# Nanobody side chains against a grapevine ADP-ribosyl cyclase

This site on the Vitis vinifera ADP-ribosyl cyclase/cyclic ADP-ribose hydrolase poses a mixed chemical problem. Its helices and strands expose aliphatic and aromatic side chains, and a binder has to cover them while accommodating nearby charges of both signs.

Target sequence: MCNLISSSSTSVLRWNHDVFLSFRGEDTRYKFTDHLYAALVNKGIRTFRDDKLKRGEEIAPLLLKVIEESRLSIVVFSENYASSRWCLDELVKIMECRQKIRQILVPIFYHVDPSDLRTQKGSFEKSFASHERHGRDSKEKIQRWRAALTEASNLSGWHLFEGYESEHIKKNH

Starting nanobody (VHH): EVQLVESGGGLVQAGESLRLSCAASGSLEGAIIMGWYRQPPGKQREGVAAILVGLPTQYAESVKGRFAISKANAKNTVYLQMNSLRPEDTAVYYCKVYTVKGEYWGQGTQVTVSS

Backbone model:
């Protein structure tokens, strides 16, 4: 799945981005993710942010390649993250790259308890019930989504229950 | 490449304070996240406090109001001030830094809080 060349010791790969941001824009668009993106860019960190404003049920193949070509991925887990098939497809790809090419994954739990992701309870339970009810995705694909969430939730990450992002930006201008 | 060395741990009584230091061998200017984890006896490692680029400091609920994380960029050092210590704060405390090039851990410093 990750298309890296089998030559092992000195990758001929050139990273097209330093950071890939995976997030649910509905939950984070105007505050957390915008501030995180601006802070990364201000530090000279090449950051890809897919806004996902356009309608679409399937992740674009080109986006999967962007994930492969990023040095690390930051995944912002939020209340409605798992309601998006696009986000879930991104997560599966990110977990694959972590496993196969040792890509760094930085999980951020934004106003969600990692135990709810691990057990798919609360808002995640509702999201998966909706996916199963719609019948658009195979049981195998839904299980891959669930497995990716469980595995990602077991990684050492950071809880963000509250944040005041605007003060940090004002201080540096 | 960054190496992290923690110091400041020790044995204290409940209610006392400790200040942990994490000295980095290189600049912390490129760090995305800097923070502290802890591993209590027989338990999994858990996040304690973090500085995330562009955001306010973050704390686990169990330490909020008692612990304070800070950094001194000129010294390439991250601090954890731990006040009103409780026996359940007993753990090995680890410094952690994420950069675009890597995830780096310190070796840990023991904090033991007796009642």
């Amino acid at each position: 799945m990750c298309n890296l060349i089998s030559s092992s010791s000195t990758s001929v790969l050139r990273w097209n981005h330093d950071v890939f941001l995976s997030f649910r824009g509905e939950d984070t668009r105007y505050k957390f993710t915008d501030h995180l993106y601006a802070a990364l860019v201000n530090k000279g960190i090449r950051t890809f942010r897919d806004d996902k404003l356009k309608r679409g049920e399937e992740i674009a193949p080109l986006l999967l390649k962007v994930i492969e070509e990023s040095r690390l991925s930051i995944v912002v887990f939020s209340e409605n993250y798992a309601s998006s098939r696009w986000c879930l497809d991104e997560l599966v790809k990110i977990m694959e790259c972590r496993q196969k090419i040792r890509q760094i994954l930085v999980p951020i739990f934004y106003h969600v308890d990692p135990s709810d992701l691990r057990t798919q309870k609360g808002s995640f339970e509702k999201s998966f019930a909706s996916h199963e009810r719609h019948g658009r995705d195979s049981k195998e694909k839904i299980q891959r989504w669930r497995a990716a969430l469980t595995e990602a939730s077991n990684l050492s990450g950071w809880h963000l229950f509250e944040g005041y992002e605007s003060e940090h930006i004002k201080k540096n201008h | 490449e960054v190496q992290l060395v923690e110091s400041g741990g020790g044995l204290v009584q409940a209610g006392e304070s400790l200040r942990l230091s994490c000295a980095a061998s290189g600049s912390l200017e490129g760090a995305i996240i800097m923070g502290w984890y802890r591993q209590p006896p027989g338990k999994q490692r858990e996040g304690v406090a973090a500085i995330l680029v562009g955001l306010p400091t973050q704390y686990a609920e169990s330490v909020k109001g008692r612990f304070a994380i800070s950094k001194a960029n000129a010294k390439n050092t991250v601090y954890l001030q731990m006040n009103s210590l409780r026996p359940e704060d007993t753990a090995v405390y680890y410094c952690k830094v994420y950069t675009v090039k890597g995830e780096y851990w310190g070796q840990g410093t023991q904090v033991t809080v007796s009642s």

Nothing here is measured in a lab: the structures are predicted, and each outcome is judged from the computed interface. Numbering is sequential along each chain and follows no antibody scheme. Residues belong to the binder unless marked as the target's. Each design is made from, and compared with, the best so far, called the parent.

## 1. I32V, T99S, V100I and K101Y

I32 in CDR1 rests on target L40 and L72. In CDR3, V100 meets target L72, T99 grazes target L72 and I104, and K101 grazes target R71 and I104.

The modelled interface improves, and this design becomes the parent. V32 keeps only target L40, I100 reaches target D18 and R71, and S99 and Y101 remain marginal. The longer I100 may cover the carbon stems of those charged residues, though no replacement can be credited alone.

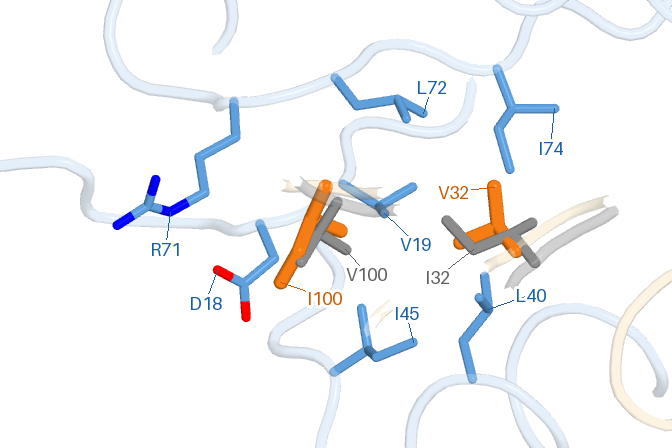
V100I and I32V near target D18, L40, R71 and L72, with old side chains gray, new ones orange and target residues blue. Only one of the repeated predictions is pictured each time, with dashes for its possible hydrogen bonds; the text follows the consensus of the predictions, so the two can differ.

## 2. G30N and I100E

G30 in CDR1 has no consistent partner, while I100 lies against target D18 and R71.

The calculation strongly disfavors the pair. N30 stays free. E100 hydrogen-bonds to target R71 through backbone but brings its carboxylate close to target D18, so repulsion is a likely cost.

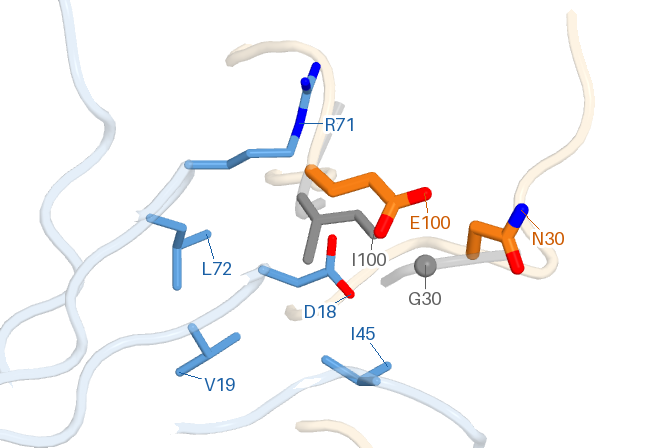
I100E and G30N, with target D18, I45 and R71.

## 3. L55T and S99T

L55 in CDR2 covers the helical target residues F32, H35 and L36, and S99 skims target L72 and I104.

This design is predicted to bind worse. T55 touches target F32 and Y164, and T99 remains peripheral. L52 gains target L36 and I108, while V32 loses target L40. Thinner coverage of the helix could matter, but so could the restored branch at 99.

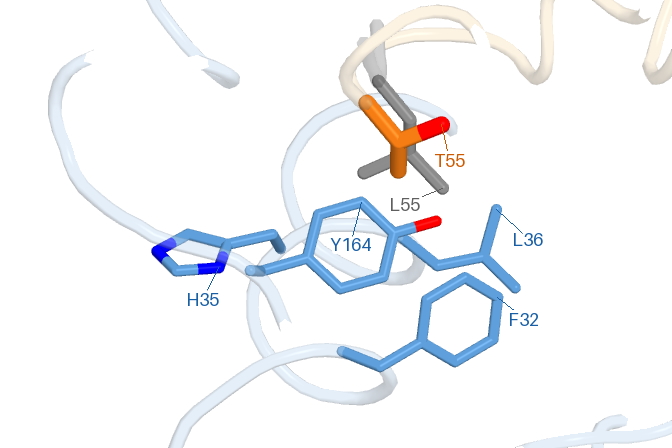
L55T beside target F32, H35, L36 and Y164.

## 4. I33W, Y98Q, S99Y and I100Y

I33 and Y98 both contact target V106, and Y98 hydrogen-bonds to the backbone of target S156. S99 is peripheral, and I100 meets target D18 and R71.

The modelled interface deteriorates sharply. W33 adds target W158, Y100 adds target I45, and Y99 adds nothing. Q98 trades the old partners for target L72, and framework W105 leaves target S156. Losing the ring at 98 may outweigh the gains.

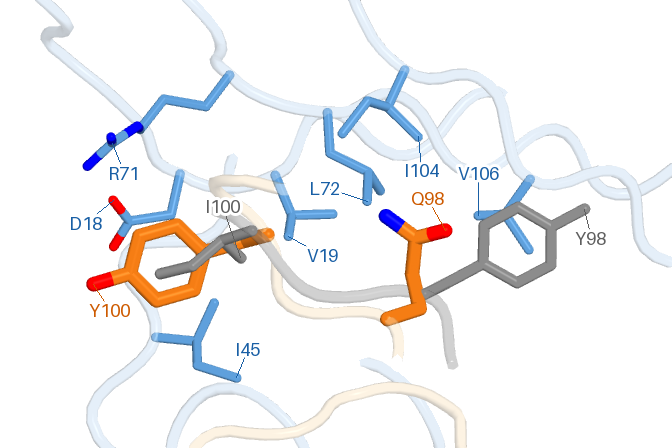
I100Y and Y98Q among target D18, I45, R71, L72 and V106.

## 5. G35E, S99G, Y101R and G102D

G35 in CDR1 makes no lasting contact. S99, Y101 and G102 brush the target around I104.

Predicted binding is much worse, and the nanobody cannot be placed reliably, so contacts offer no explanation. New charges and relocated glycines might disturb the shape of CDR3.

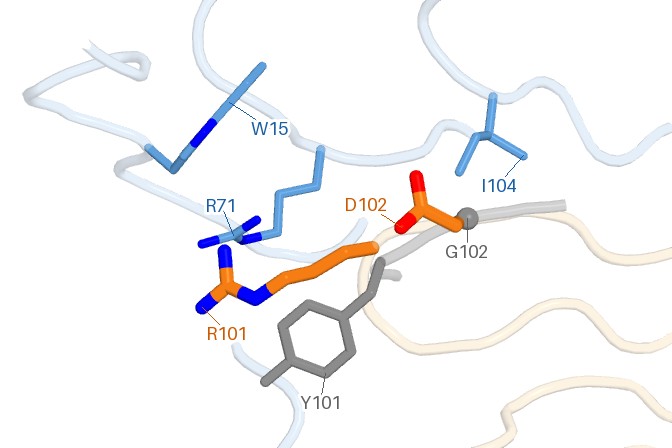
Y101R and G102D laid onto the parent's pose, near target W15, R71 and I104.

## 6. G54A and S99I

G54 in CDR2 only just reaches target A39, and S99 is similarly loose against target L72 and I104.

This combination is heavily disfavored by the calculation. A54 settles on target A39, I99 grazes only target L72, and I100 loses target R71. A bulky branch at 99 may displace its neighbor.

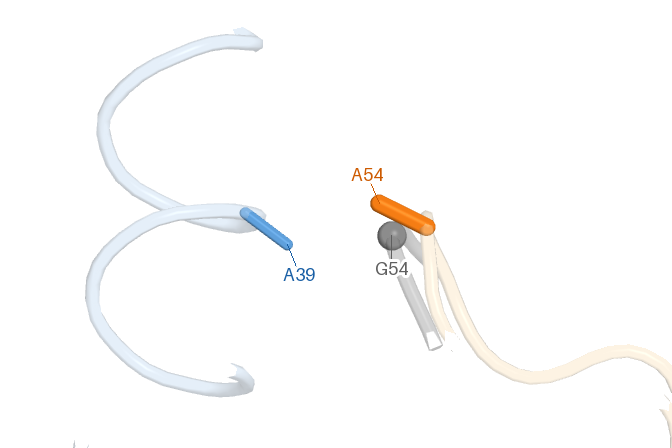
G54A next to target A39.

## 7. G54F and S99M

The same lightly engaged residues, G54 by target A39 and S99 by target L72 and I104, receive long nonpolar side chains.

The design is predicted to bind far worse, and no dependable arrangement emerges. Crowding at either position is plausible but unconfirmed.

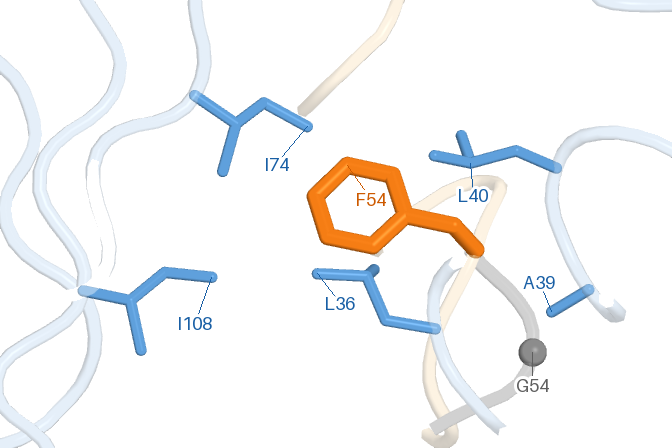
G54F with target L36, A39 and L40.

## 8. L52W, Y59I, S99F and I100D

In CDR2, L52 skims target I108 and Y59 has no regular partner. S99 sits at the margin, while I100 leans on target D18 and R71.

The calculation disfavors this set by a wide margin and leaves the binding geometry uncertain. An acid near target D18 could repel it, as suggested in design 2, but the new rings are also suspects.

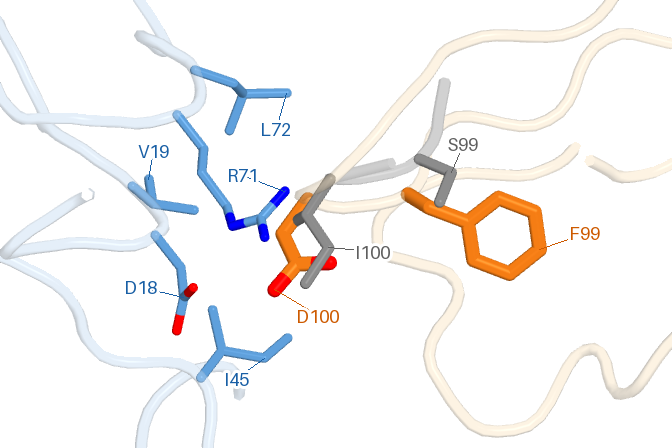
I100D and S99F with target D18, R71 and L72.

## 9. V53Q and I100H

V53 in CDR2 sits against target L40 and K43, and I100 against target D18 and R71.

Predicted binding falls steeply, with no trustworthy complex to inspect. Both replacements make an aliphatic contact more polar, which may raise the cost of burying it.

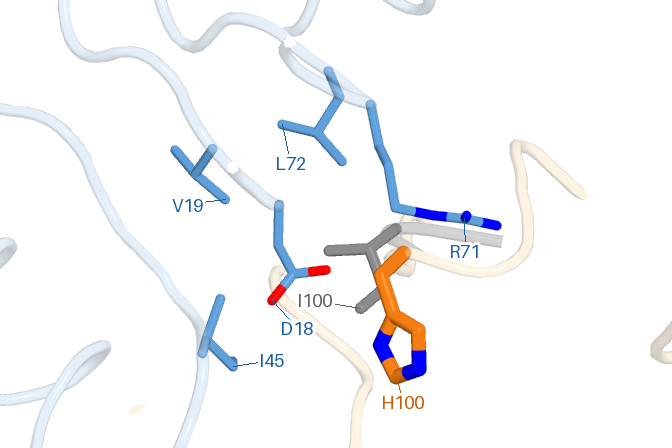
I100H near target D18, I45 and R71.

## 10. I33A and V53A

Alanine replaces I33, which touches target V106, and V53, which touches target L40 and K43.

The modelled interface holds about level, and the parent is kept. A33 meets target W158, and A53 retains target L40. V32 picks up target L72 and Y98 picks up target W158, so neighbors appear to compensate for the trimming.

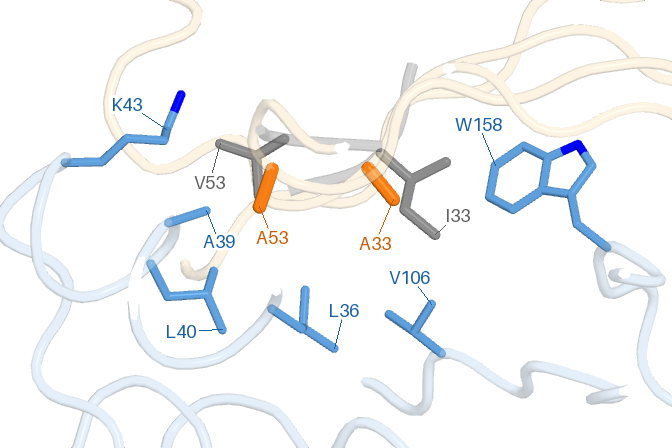
V53A and I33A with target L40, K43, V106 and W158.

## 11. V53G and I100D

V53 gives up the side chain that meets target L40 and K43. I100, beside target D18 and R71, becomes an acid.

The result is predicted to bind much worse and has no well-defined placement. Repulsion from target D18 would fit designs 2 and 8, although glycine might also loosen CDR2.

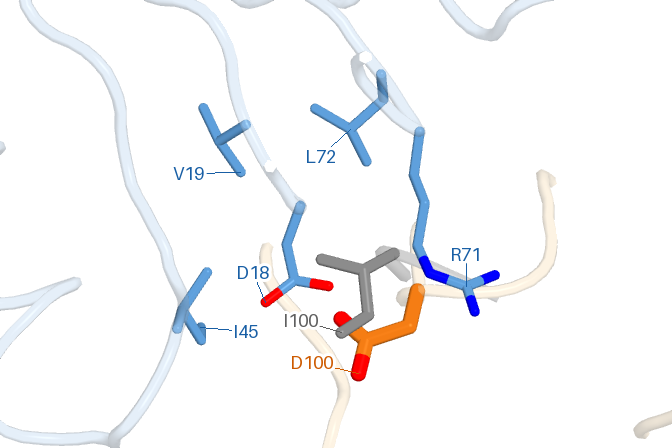
I100D beside target D18, V19 and R71.

## 12. V32I, I33P, Y98W and S99E

V32 contacts target L40, I33 and Y98 share target V106, and Y98 also bonds to the backbone of target S156. S99 is hardly engaged.

Here the modelled interface deteriorates greatly. I32 adds target L72, P33 and W98 add target W158, and E99 stays marginal. The hydrogen bond from 98 disappears, but the contacts do not clearly explain so large a drop. Backbone strain from proline or the charge at 99 may contribute.

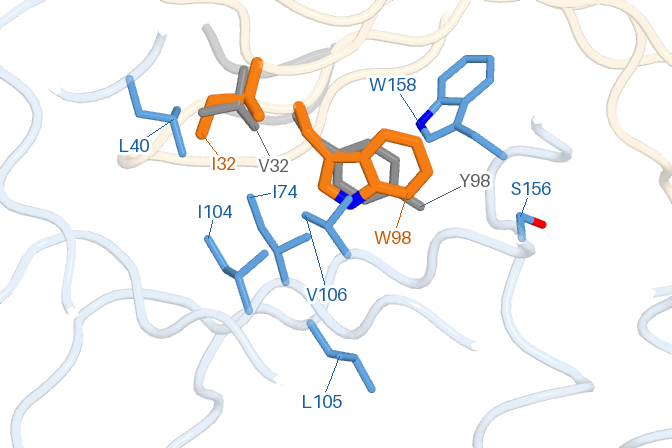
Y98W and V32I among target L40, V106, S156 and W158.

## 13. G30I and Q58V

G30 has no stable contact, and Q58 in CDR2 lies on target L160.

The calculation disfavors this design. I30 brushes target I45, V58 touches target L160 and F161, and V32 loses target L40. The added nonpolar contact may be too slight to repay a disturbance in CDR1.

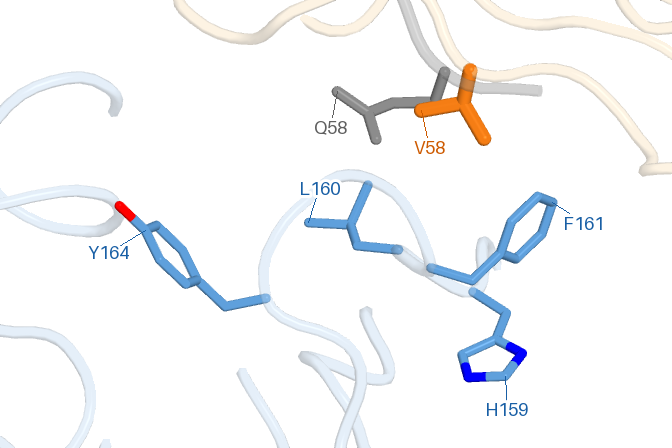
Q58V near target L160, F161 and Y164.

## 14. M34E and L55T

M34 in CDR1 has no regular target partner, whereas L55 spans target F32, H35 and L36.

Predicted binding is essentially unchanged, and the parent stays. E34 makes no steady contact, and T55 keeps only target F32. A31 gains a backbone hydrogen bond to target K43, L52 meets target I108, and P56 meets target E167, which may compensate. Since L55T is tolerated here, S99T becomes a likelier contributor to the loss in design 3.

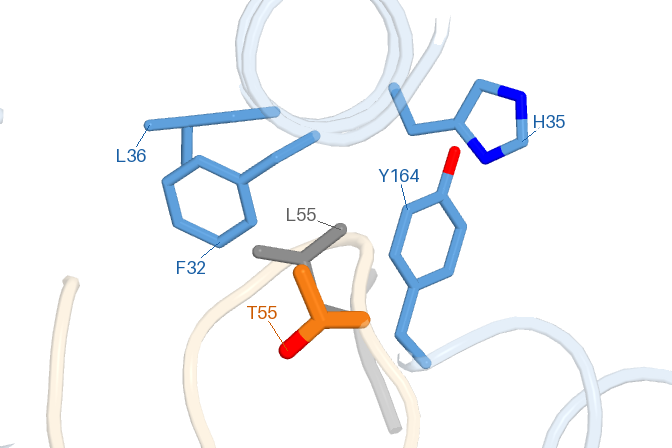
L55T with target F32, H35 and L36.

## 15. G54D and Y98F

G54 grazes target A39. Y98 rests on target V106 and hydrogen-bonds to the backbone of target S156.

This design is favored by the calculation and becomes the parent. D54 lies against target K43, where opposite charges may help, although no salt bridge is modelled. F98 lacks the hydrogen bond but fits against target V106, S156 and G157, suggesting that the ring matters more than the hydroxyl. V32 moves from target L40 to target I74, Q58 gains target Y164, and Y37 loses target W158. Neither replacement is tested alone.

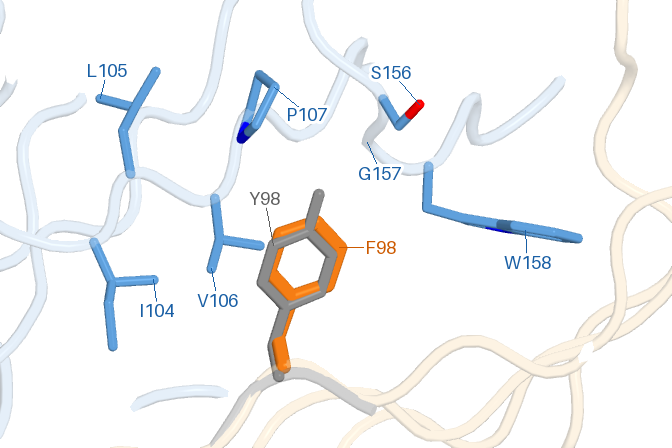
Y98F beside target V106, S156, G157 and W158.

## 16. L52W and P56H

In the new parent, L52 contacts target F32 and W158, and P56 contacts target H168.

The modelled interface deteriorates severely, and the nanobody shifts. W52 now meets target L36, I108 and Y164, and H56 also meets target Y164. V32 returns from target I74 to target L40, I33 loses target V106, and L55 loses target H35. The larger rings probably cannot fit without moving both loops.

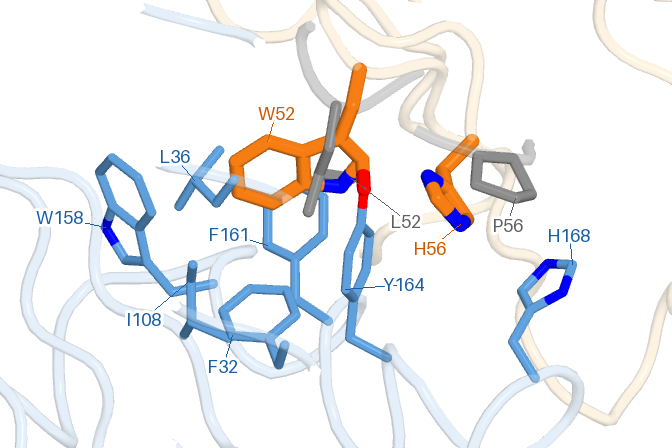
L52W and P56H among target F32, I108, W158, Y164 and H168.

## The best design and what the target wants

Design 15 is the best overall and is predicted to bind far better than the start, with a confidently modelled interface. It carries I32V, G54D, Y98F, T99S, V100I and K101Y.

Final sequence: EVQLVESGGGLVQAGESLRLSCAASGSLEGAVIMGWYRQPPGKQREGVAAILVDLPTQYAESVKGRFAISKANAKNTVYLQMNSLRPEDTAVYYCKVFSIYGEYWGQGTQVTVSS

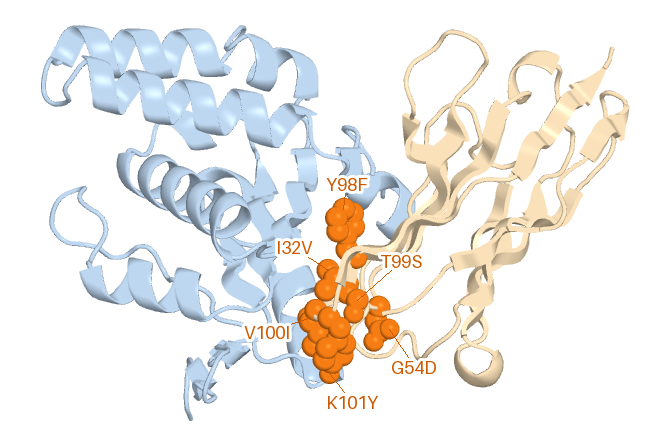
The final complex, with the target pale blue, the binder pale orange and side chains that differ from the start as orange spheres.

The predictions favor moderately sized nonpolar side chains in CDR2. A50 and L52 cover target W158, while V53 and L55 follow the helix from target F32 to K43, with an acid accepted at 54. P56 and Q58 extend the contact to target H168 and Y164, and in CDR1, V32 and I33 meet target I74 and V106. Smaller residues at 33, 53 and 55 can be tolerated.

In CDR3, they favor phenylalanine at 98 against target V106, serine at 99, and isoleucine at 100 across target D18 and R71, with Y101 alongside. The framework also contributes: Y37 hydrogen-bonds to the backbone of target G157, K64 forms a salt bridge with target E167, and W105 touches target S156.

The calculations argue against an acid at 100, tryptophan at 52 and larger residues at 99, though each appears only alongside other replacements. Added bulk often makes new contacts here without improving predicted binding.